Scientist: How does a binder grip a surface where charged carboxylates, which are costly to pull out of water, lie among nonpolar leucines and alanines? That is the problem at this site on a bacterial haloacid dehalogenase domain protein hydrolase.

The target sequence is: MFKLEIPRVGMLEIKHLVLDFNGTLSVDGQVKTGVKEKLLELSKDLEIHVVTADTFGKAKKTLIDVDCKVHILPPEEAHDELKLKYVEELGAKNVCAIGNGSNDALMLAEAGLGIAVLMEEGMSREAFLAADVLVKDINDALDLLLKPLRLKATLRR

The starting minibinder, 87 residues long, is: SIKMALIAKYKAQIRALDREQRKYTTPLVAKMSAAKNKIKASNYDKKDSSKYKQQYANLSNEYKKVSNFFQPKRKKVWKKLRAAEAQ

Folding the sequences together gives this model.
């Protein structure tokens, strides 16, 4: 479990890391350099969940060497609502959610910590509005948890 | 080709539906974020947060109504797109 006391905000307690795959962990089907190593380190304290529409198992194959749960979203369903439901079932206050798209906005808003990333696919206005923290790279997002003094400095009041 | 033209047409229709939905959902997300911050501030100050929780719930429900209005329309176009791709 990740725990961080943030002045004038309170205690942040994270048990689960929930990430979108396309546009967040990966660009053009490729996981960004350094990401797997950081996920492996984080998995020592967090349950890692990857939520994706990938019906052909590409995400699962790519992440086989990472200790994580891959959750496949049914195609043609309302992915924004499905991602939200997944976060709610884990206990949203104990979830850090990371995403970039409009389909991530509900889960980013509901999670105890929402992080929006501005990568090659961009960041939607709804993800921007929903998140607590904005970063320019997925590695920077993961480093907020690995180097928690950065997160504390950003969120303190 | 006719196939490529149909694929491009249906992809454009999906994008238009998503854009139209965002006209309604983007303001809702902004209001939900503001309500969430007031819940956090009230909890930190050990004050009652129930009115802000209700505001958040109402906004979340309105978001879901908008999303549920557009999803069947996108699904209909997706079926046409898949059919065009299979030809």
């Amino acid at each position: 479990m990740f725990k961080l006391e943030i002045p004038r905000v309170g205690m942040l307690e994270i048990k689960h890391l929930v990430l979108d795959f396309n546009g967040t962990l990966s660009v053009d089907g490729q996981v960004k350099t350094g990401v797997k190593e950081k996920l492996l380190e984080l998995s020592k304290d967090l349950e890692i969940h990857v939520v994706t529409a990938d019906t052909f198992g590409k995400a699962k194959k790519t992440l086989i060497d990472v200790d994580c749960k891959v959750h496949i979203l049914p195609p043609e369903e309302a992915h924004d609502e499905l991602k939200l439901k997944y976060v709610e079932e884990l206990g949203a206050k104990n979830v850090c959610a990371i995403g970039n798209g409009s389909n991530d906005a509900l889960m980013l808003a509901e999670a105890g910590l929402g992080i929006a990333v501005l990568m090659e696919e961009g960041m939607s206005r709804e993800a921007f509005l929903a998140a607590d923290v904005l970063v320019k790279d997925i590695n920077d997002a993961l480093d907020l948890l690995l180097k928690p003094l950065r997160l504390k400095a950003t969120l303190r009041r | 080709s006719i196939k490529m033209a149909l694929i491009a047409k249906y992809k454009a229709q999906i994008r238009a539906l998503d854009r139209e939905q965002r006209k309604y959902t983007t303001p809702l997300v902004a209001k939900m974020s503001a309500a969430k911050n007031k819940i956090k501030a009230s909890n930190y100050d050990k004050k009652d947060s129930s009115k802000y929780k209700q505001q958040y719930a109402n906004l979340s429900n309105e978001y879901k109504k908008v999303s549920n209005f557009f999803q069947p329309k996108r699904k209909k176009v997706w079926k046409k797109l898949r059919a065009a791709e299979a030809q």

Colleague: It meets the target with two helices. All structures and binding effects we discuss are computed, not measured. Each mutation goes into the template, meaning the best binder so far.

Scientist: Take arginine 22 to proline, in the first helix. The arginine only grazes target Ser102 and Glu126.

Colleague: The design ranks about level, so the template stays. Proline still brushes Glu126, and there is probably little contact to lose.

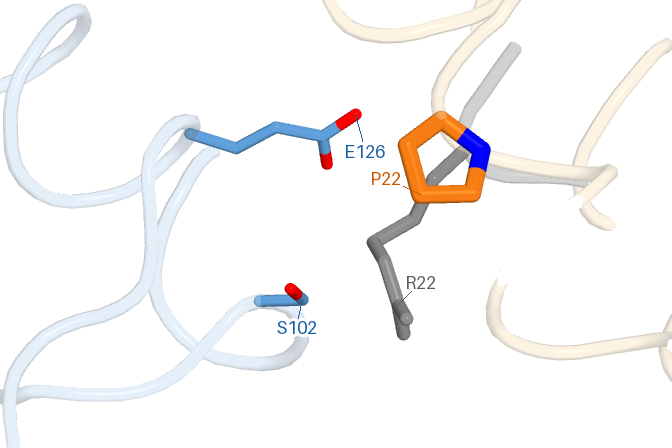
Arginine 22 to proline near target Ser102 and Glu126, with the old side chain gray, the new one orange and target residues blue. Dashes in these pictures mark polar contacts in a single prediction; a bond that most other predictions lack is treated as absent in the text.

Scientist: What about serine 60 to lysine, in the second helix? The serine has no lasting target contact.

Colleague: That is far superior by the score and becomes the template. Lysine lies against target Leu84 and forms salt bridges with Glu88 and Glu110. Its length apparently carries a positive charge to carboxylates that serine cannot reach.

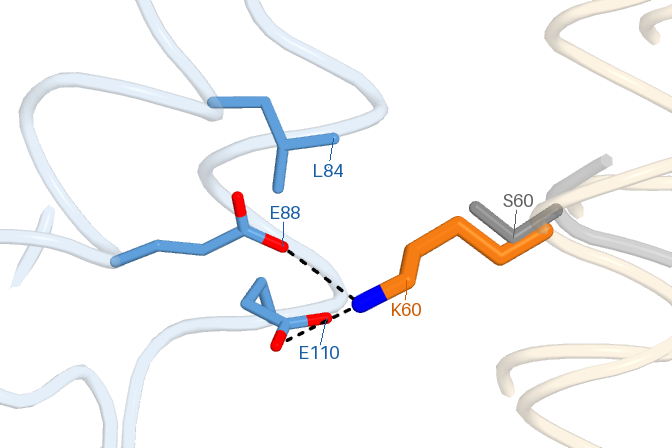
Serine 60 to lysine, with target Leu84, Glu88 and Glu110.

Scientist: And glutamine 71 to asparagine, further along that helix? Glutamine hydrogen-bonds to the target's Glu76 backbone and rests on Ala78.

Colleague: It underperforms in silico. One methylene shorter, asparagine seems unable to reach that backbone and merely skims target Ala78 and Asp80. Binder Tyr63 also loses its hold on Asp80.

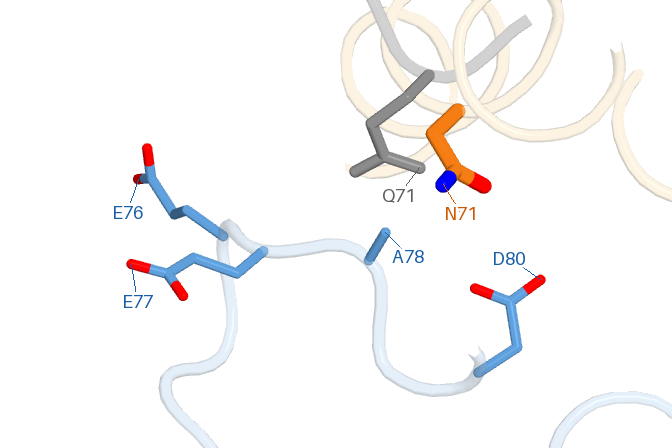
Glutamine 71 to asparagine, with target Glu76, Glu77, Ala78 and Asp80.

Scientist: Binder Ser67, a turn earlier, hydrogen-bonds to target Glu81. How does serine 67 to arginine fare?

Colleague: It ranks lower, despite salt bridges to target Asp80 and Glu81. Arginine takes over binder Gln71's contact with target Ala78, and binder Tyr63 no longer lies against Asp80, which suggests crowding.

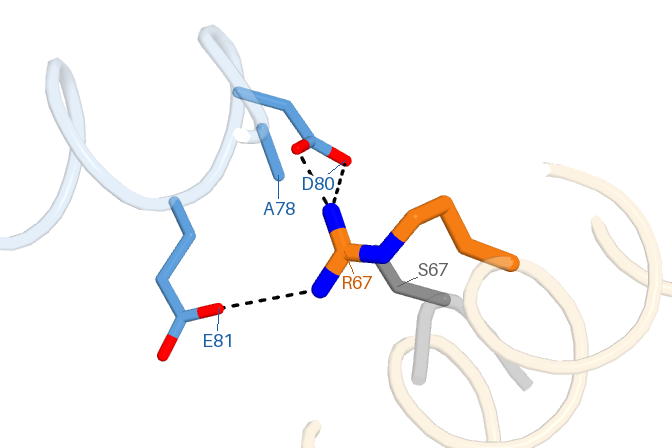
Serine 67 to arginine, with target Ala78, Asp80 and Glu81.

Scientist: Consider tyrosine 56 to glutamate, also in the second helix. The tyrosine leans on target Glu110, hydrogen-bonding to its side chain and to the Ala109 and Glu110 backbone.

Colleague: That is predicted to impair binding severely. Those bonds vanish, and the new carboxylate sits near Glu110, where like charges probably repel.

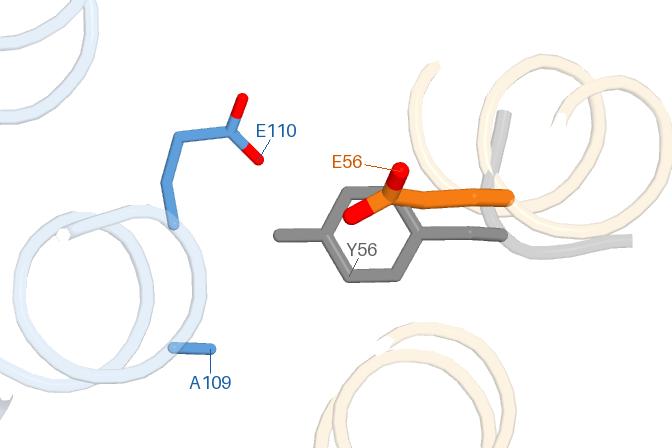
Tyrosine 56 to glutamate, with target Ala109 and Glu110.

Scientist: And tyrosine 44 to valine? That first-helix ring sits against target Arg8 and Val9.

Colleague: The ranking hardly moves, and the template keeps tyrosine. Valine touches the same residues, so a smaller nonpolar group seems sufficient.

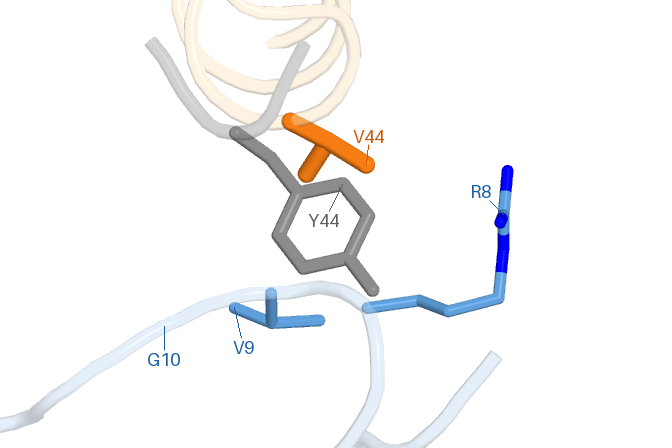
Tyrosine 44 to valine, with target Arg8, Val9 and Gly10.

Scientist: In the binder's second helix, Asn68 has only a glancing contact with target Glu81. What does asparagine 68 to histidine do?

Colleague: It roughly ties with the template and is not kept. Histidine hydrogen-bonds to Glu81, perhaps just replacing a bond that water would supply.

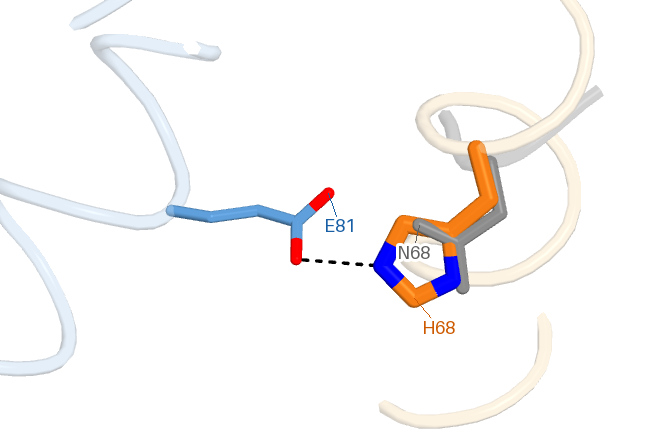
Asparagine 68 to histidine, with target Glu81.

Scientist: How about alanine 30 to isoleucine? This first-helix alanine nestles against target Leu129.

Colleague: The mutation is expected to hurt. Isoleucine still meets Leu129, but binder Thr25 and the Thr26 backbone lose hydrogen bonds to target Glu126. The added bulk may nudge the helix out of position.

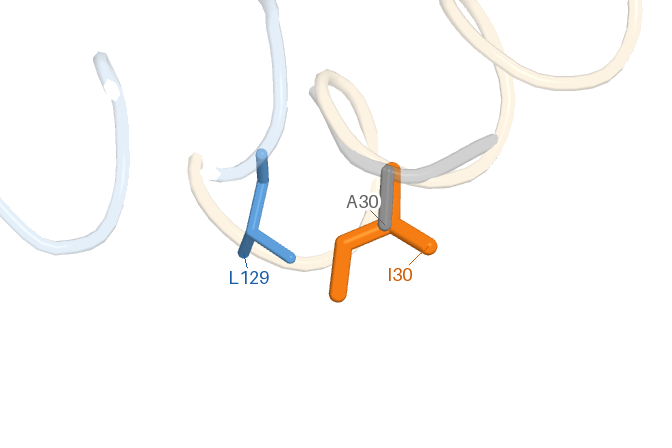
Alanine 30 to isoleucine, with target Leu129.

Scientist: Back at the serine that bonds to target Glu81, what about serine 67 to lysine?

Colleague: It ranks far lower. Lysine pairs with target Asp80, while binder Lys60, Tyr63 and Gln71 lose contacts with target Leu84, Asp80 and Glu76, respectively. Like arginine, it seems too long to fit without unsettling its neighbours.

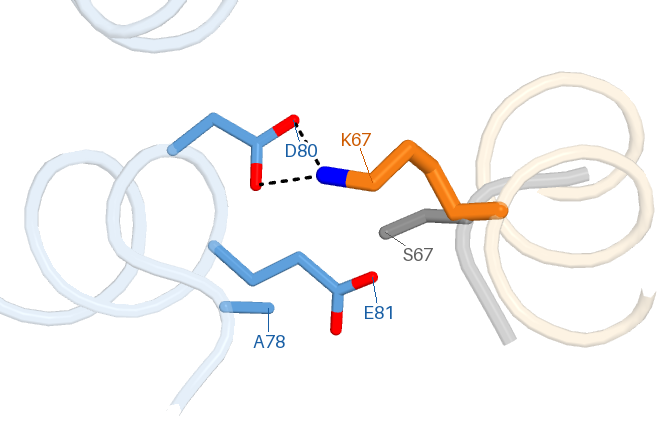
Serine 67 to lysine, with target Ala78, Asp80 and Glu81.

Scientist: And lysine 75 to histidine, late in the second helix? The lysine just brushes target Glu76.

Colleague: Predicted binding is about the same, so lysine stays. Histidine settles against target Pro75 and Glu76, but binder Gln71 and Trp78 lose contacts with Glu76. Gains and losses may cancel.

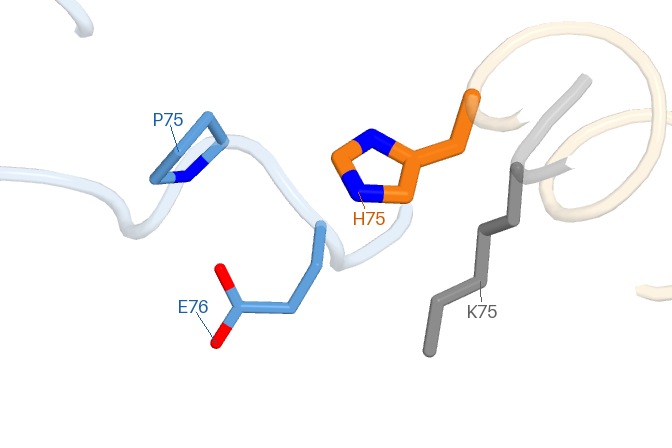
Lysine 75 to histidine, with target Pro75 and Glu76.

Scientist: Binder Thr25, in the first helix, hydrogen-bonds to target Glu126. What happens with threonine 25 to arginine?

Colleague: The design is inferior by the score. Arginine forms salt bridges with target Asp80 and Glu126, yet binder Thr26 loses its hydrogen bonds and packing with Glu126. The new charge pairs apparently cannot repay that loss.

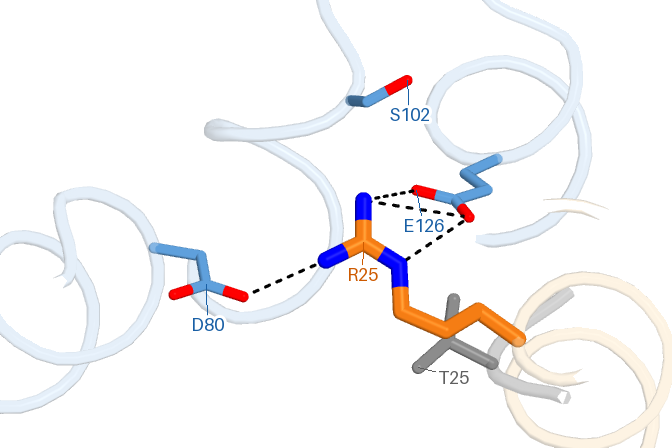
Threonine 25 to arginine, with target Asp80, Ser102 and Glu126.

Scientist: And threonine 25 to tyrosine, replacing the same partner of target Glu126?

Colleague: In silico, it underperforms by a wide margin. Tyrosine bonds to target Asp80 instead. The binder's Thr26 backbone releases Glu126, and its Val29 and Ala30 leave target Leu129. Both replacements suggest that position 25 has little room.

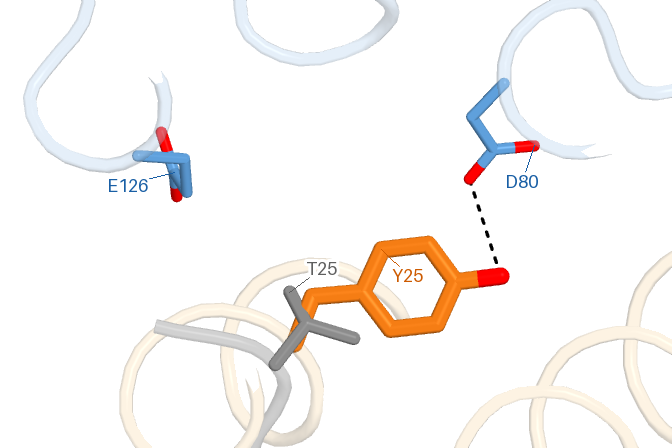
Threonine 25 to tyrosine, with target Asp80 and Glu126.

Scientist: Next door, what about threonine 26 to tyrosine? The threonine touches target Arg125 and Glu126, with both side-chain and backbone hydrogen bonds to the latter.

Colleague: It is predicted to impair binding. Tyrosine bonds to target Arg125 and spreads over Glu126 and Leu129, but binder positions 25 and 26 both stop hydrogen-bonding to Glu126. Broader contact seems a poor substitute for satisfying that carboxylate.

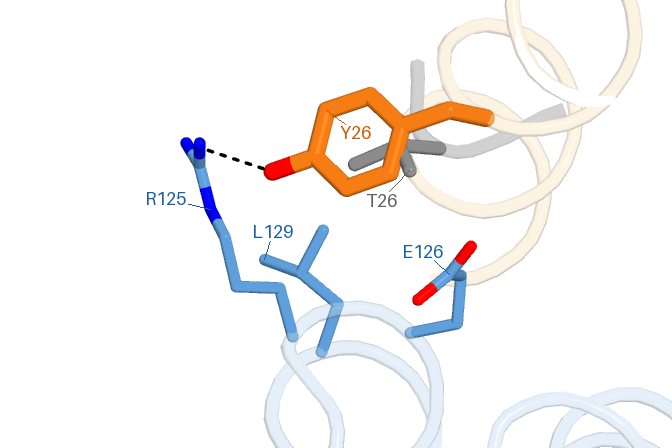
Threonine 26 to tyrosine, with target Arg125, Glu126 and Leu129.

Scientist: The template's Lys60 touches target Leu84 and pairs with Glu88 and Glu110. How does lysine 60 to phenylalanine compare?

Colleague: By the score it is far inferior. The ring contacts target Leu84 and Leu106, but the salt bridges go, as do binder Tyr56's bonds to the target backbone. Charge, rather than size alone, probably explains lysine's advantage.

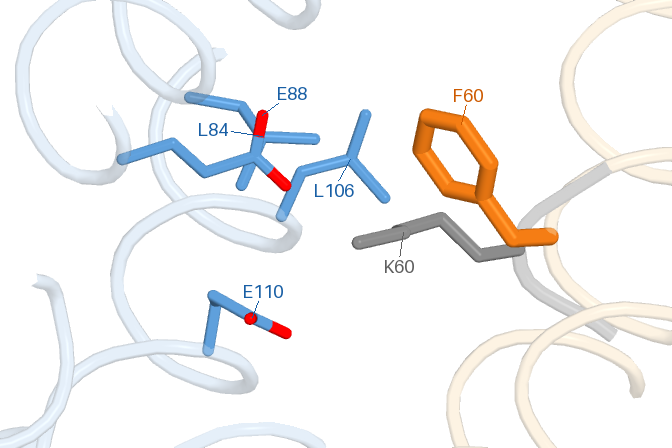
Lysine 60 to phenylalanine, with target Leu84, Glu88, Leu106 and Glu110.

Scientist: A turn along, what about tyrosine 63 to arginine? The tyrosine lies against target Asp80 and Leu106 and hydrogen-bonds to the aspartate.

Colleague: That is expected to hurt badly. Arginine keeps touching Leu106 but leaves Asp80 to pair with target Glu81. On the binder's other helix, Thr25 and Thr26 lose bonds to target Glu126, so the ring may help seat both helices.

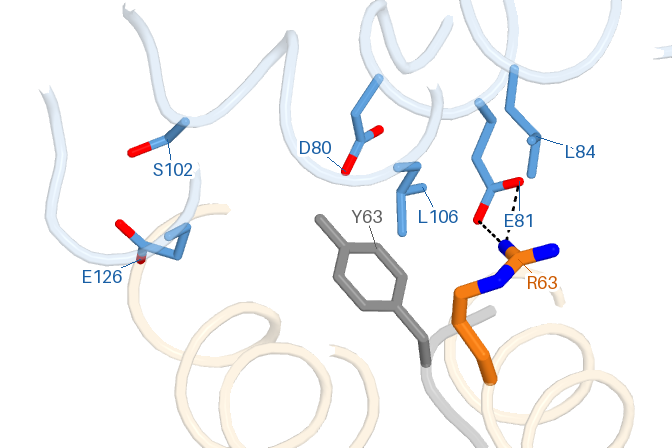
Tyrosine 63 to arginine, with target Asp80, Glu81, Leu84, Ser102, Leu106 and Glu126.

Scientist: And lysine 36 to histidine, in the first helix? The lysine rests on target Ala109 and bonds to the backbone at Ala109 and Ala111.

Colleague: This design ranks lower. Histidine retains only the Ala109 hydrogen bond, probably lacking the reach and flexibility to serve both backbone groups.

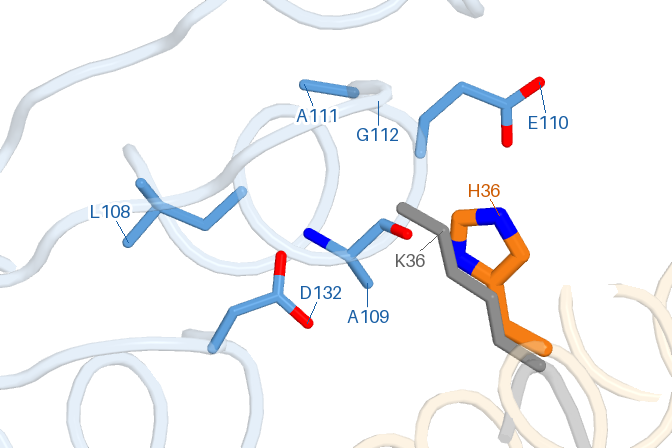
Lysine 36 to histidine, with target Leu108, Ala109, Glu110, Ala111, Gly112 and Asp132.

Scientist: Earlier in that helix, binder Gln21 makes faint contact with target Asp80. What about glutamine 21 to lysine?

Colleague: It outperforms the template in silico and replaces it. Lysine forms a salt bridge with Asp80, and binder Trp78 gains contact with target Pro75. From here, a positive charge seems able to reach the aspartate without displacing other partners.

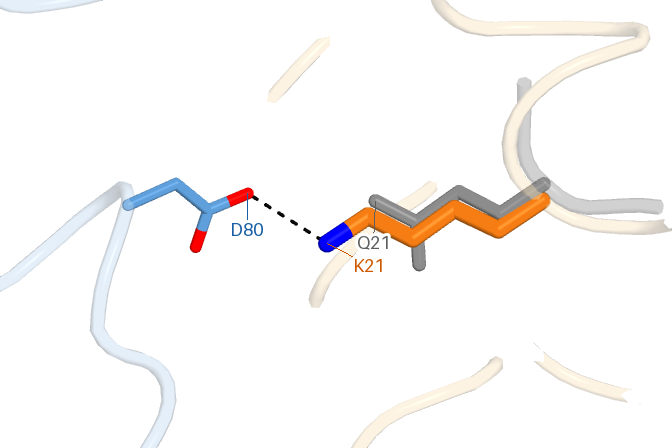
Glutamine 21 to lysine, with target Asp80.

Scientist: And methionine 32 to leucine, in the same helix? The methionine lies against target Leu106.

Colleague: It is predicted to improve binding and is carried forward. Leucine only grazes Leu106, while binder Tyr63 gains contact with target Glu81. These contacts do not clearly explain the gain.

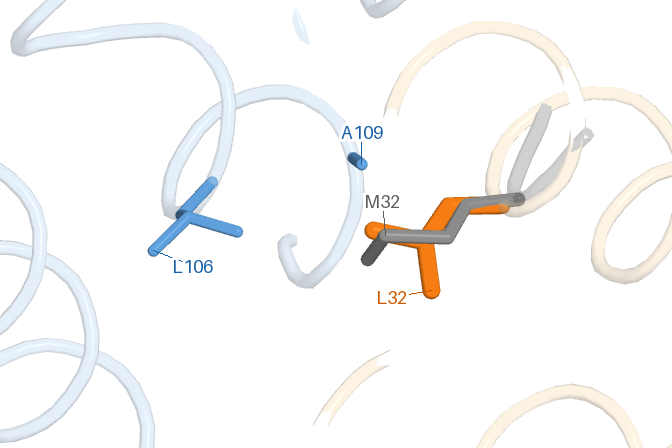
Methionine 32 to leucine, with target Leu106 and Ala109.

Scientist: Which design is best overall?

Colleague: The one combining serine 60 to lysine, glutamine 21 to lysine and methionine 32 to leucine. It ranks far higher than the start, and its interface is predicted with confidence.

Its sequence is: SIKMALIAKYKAQIRALDREKRKYTTPLVAKLSAAKNKIKASNYDKKDSSKYKQQYANLKNEYKKVSNFFQPKRKKVWKKLRAAEAQ

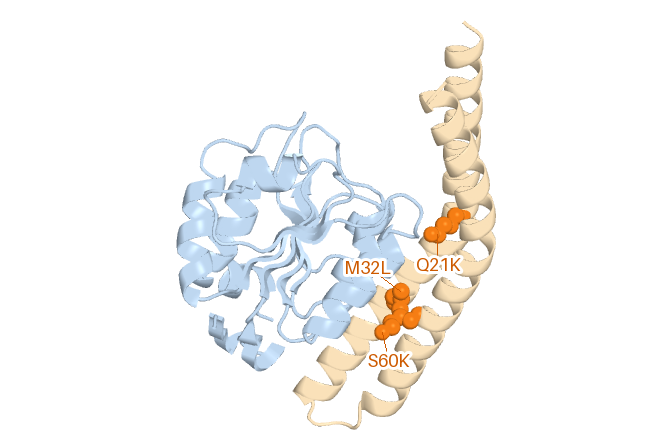
The final complex, with the target pale blue, the binder pale orange and side chains that differ from the start as orange spheres.

Scientist: So what does this target want from a binder?

Colleague: The predictions favor lysines that reach acidic residues from otherwise underused positions: binder Lys60 for target Glu88 and Glu110, and binder Lys21 for target Asp80. They favor compact threonines at 25 and 26 to hydrogen-bond with target Glu126, and tyrosines at 56 and 63 for target Glu110 and Asp80. Binder Lys36 and Gln71 supply donors long enough to reach the target's backbone. Among the binder's nonpolar residues, Val29 covers the patch around target Leu129, with alanine preferred at 30 and leucine at 32. Positions 22, 44, 68 and 75 tolerate the mutations tried.

They disfavor a negative charge at 56, an uncharged ring at 60, and bulk at 25, 26, 30 or 67. Even on this acidic surface, a new salt bridge is expected to help only where the surrounding contacts survive.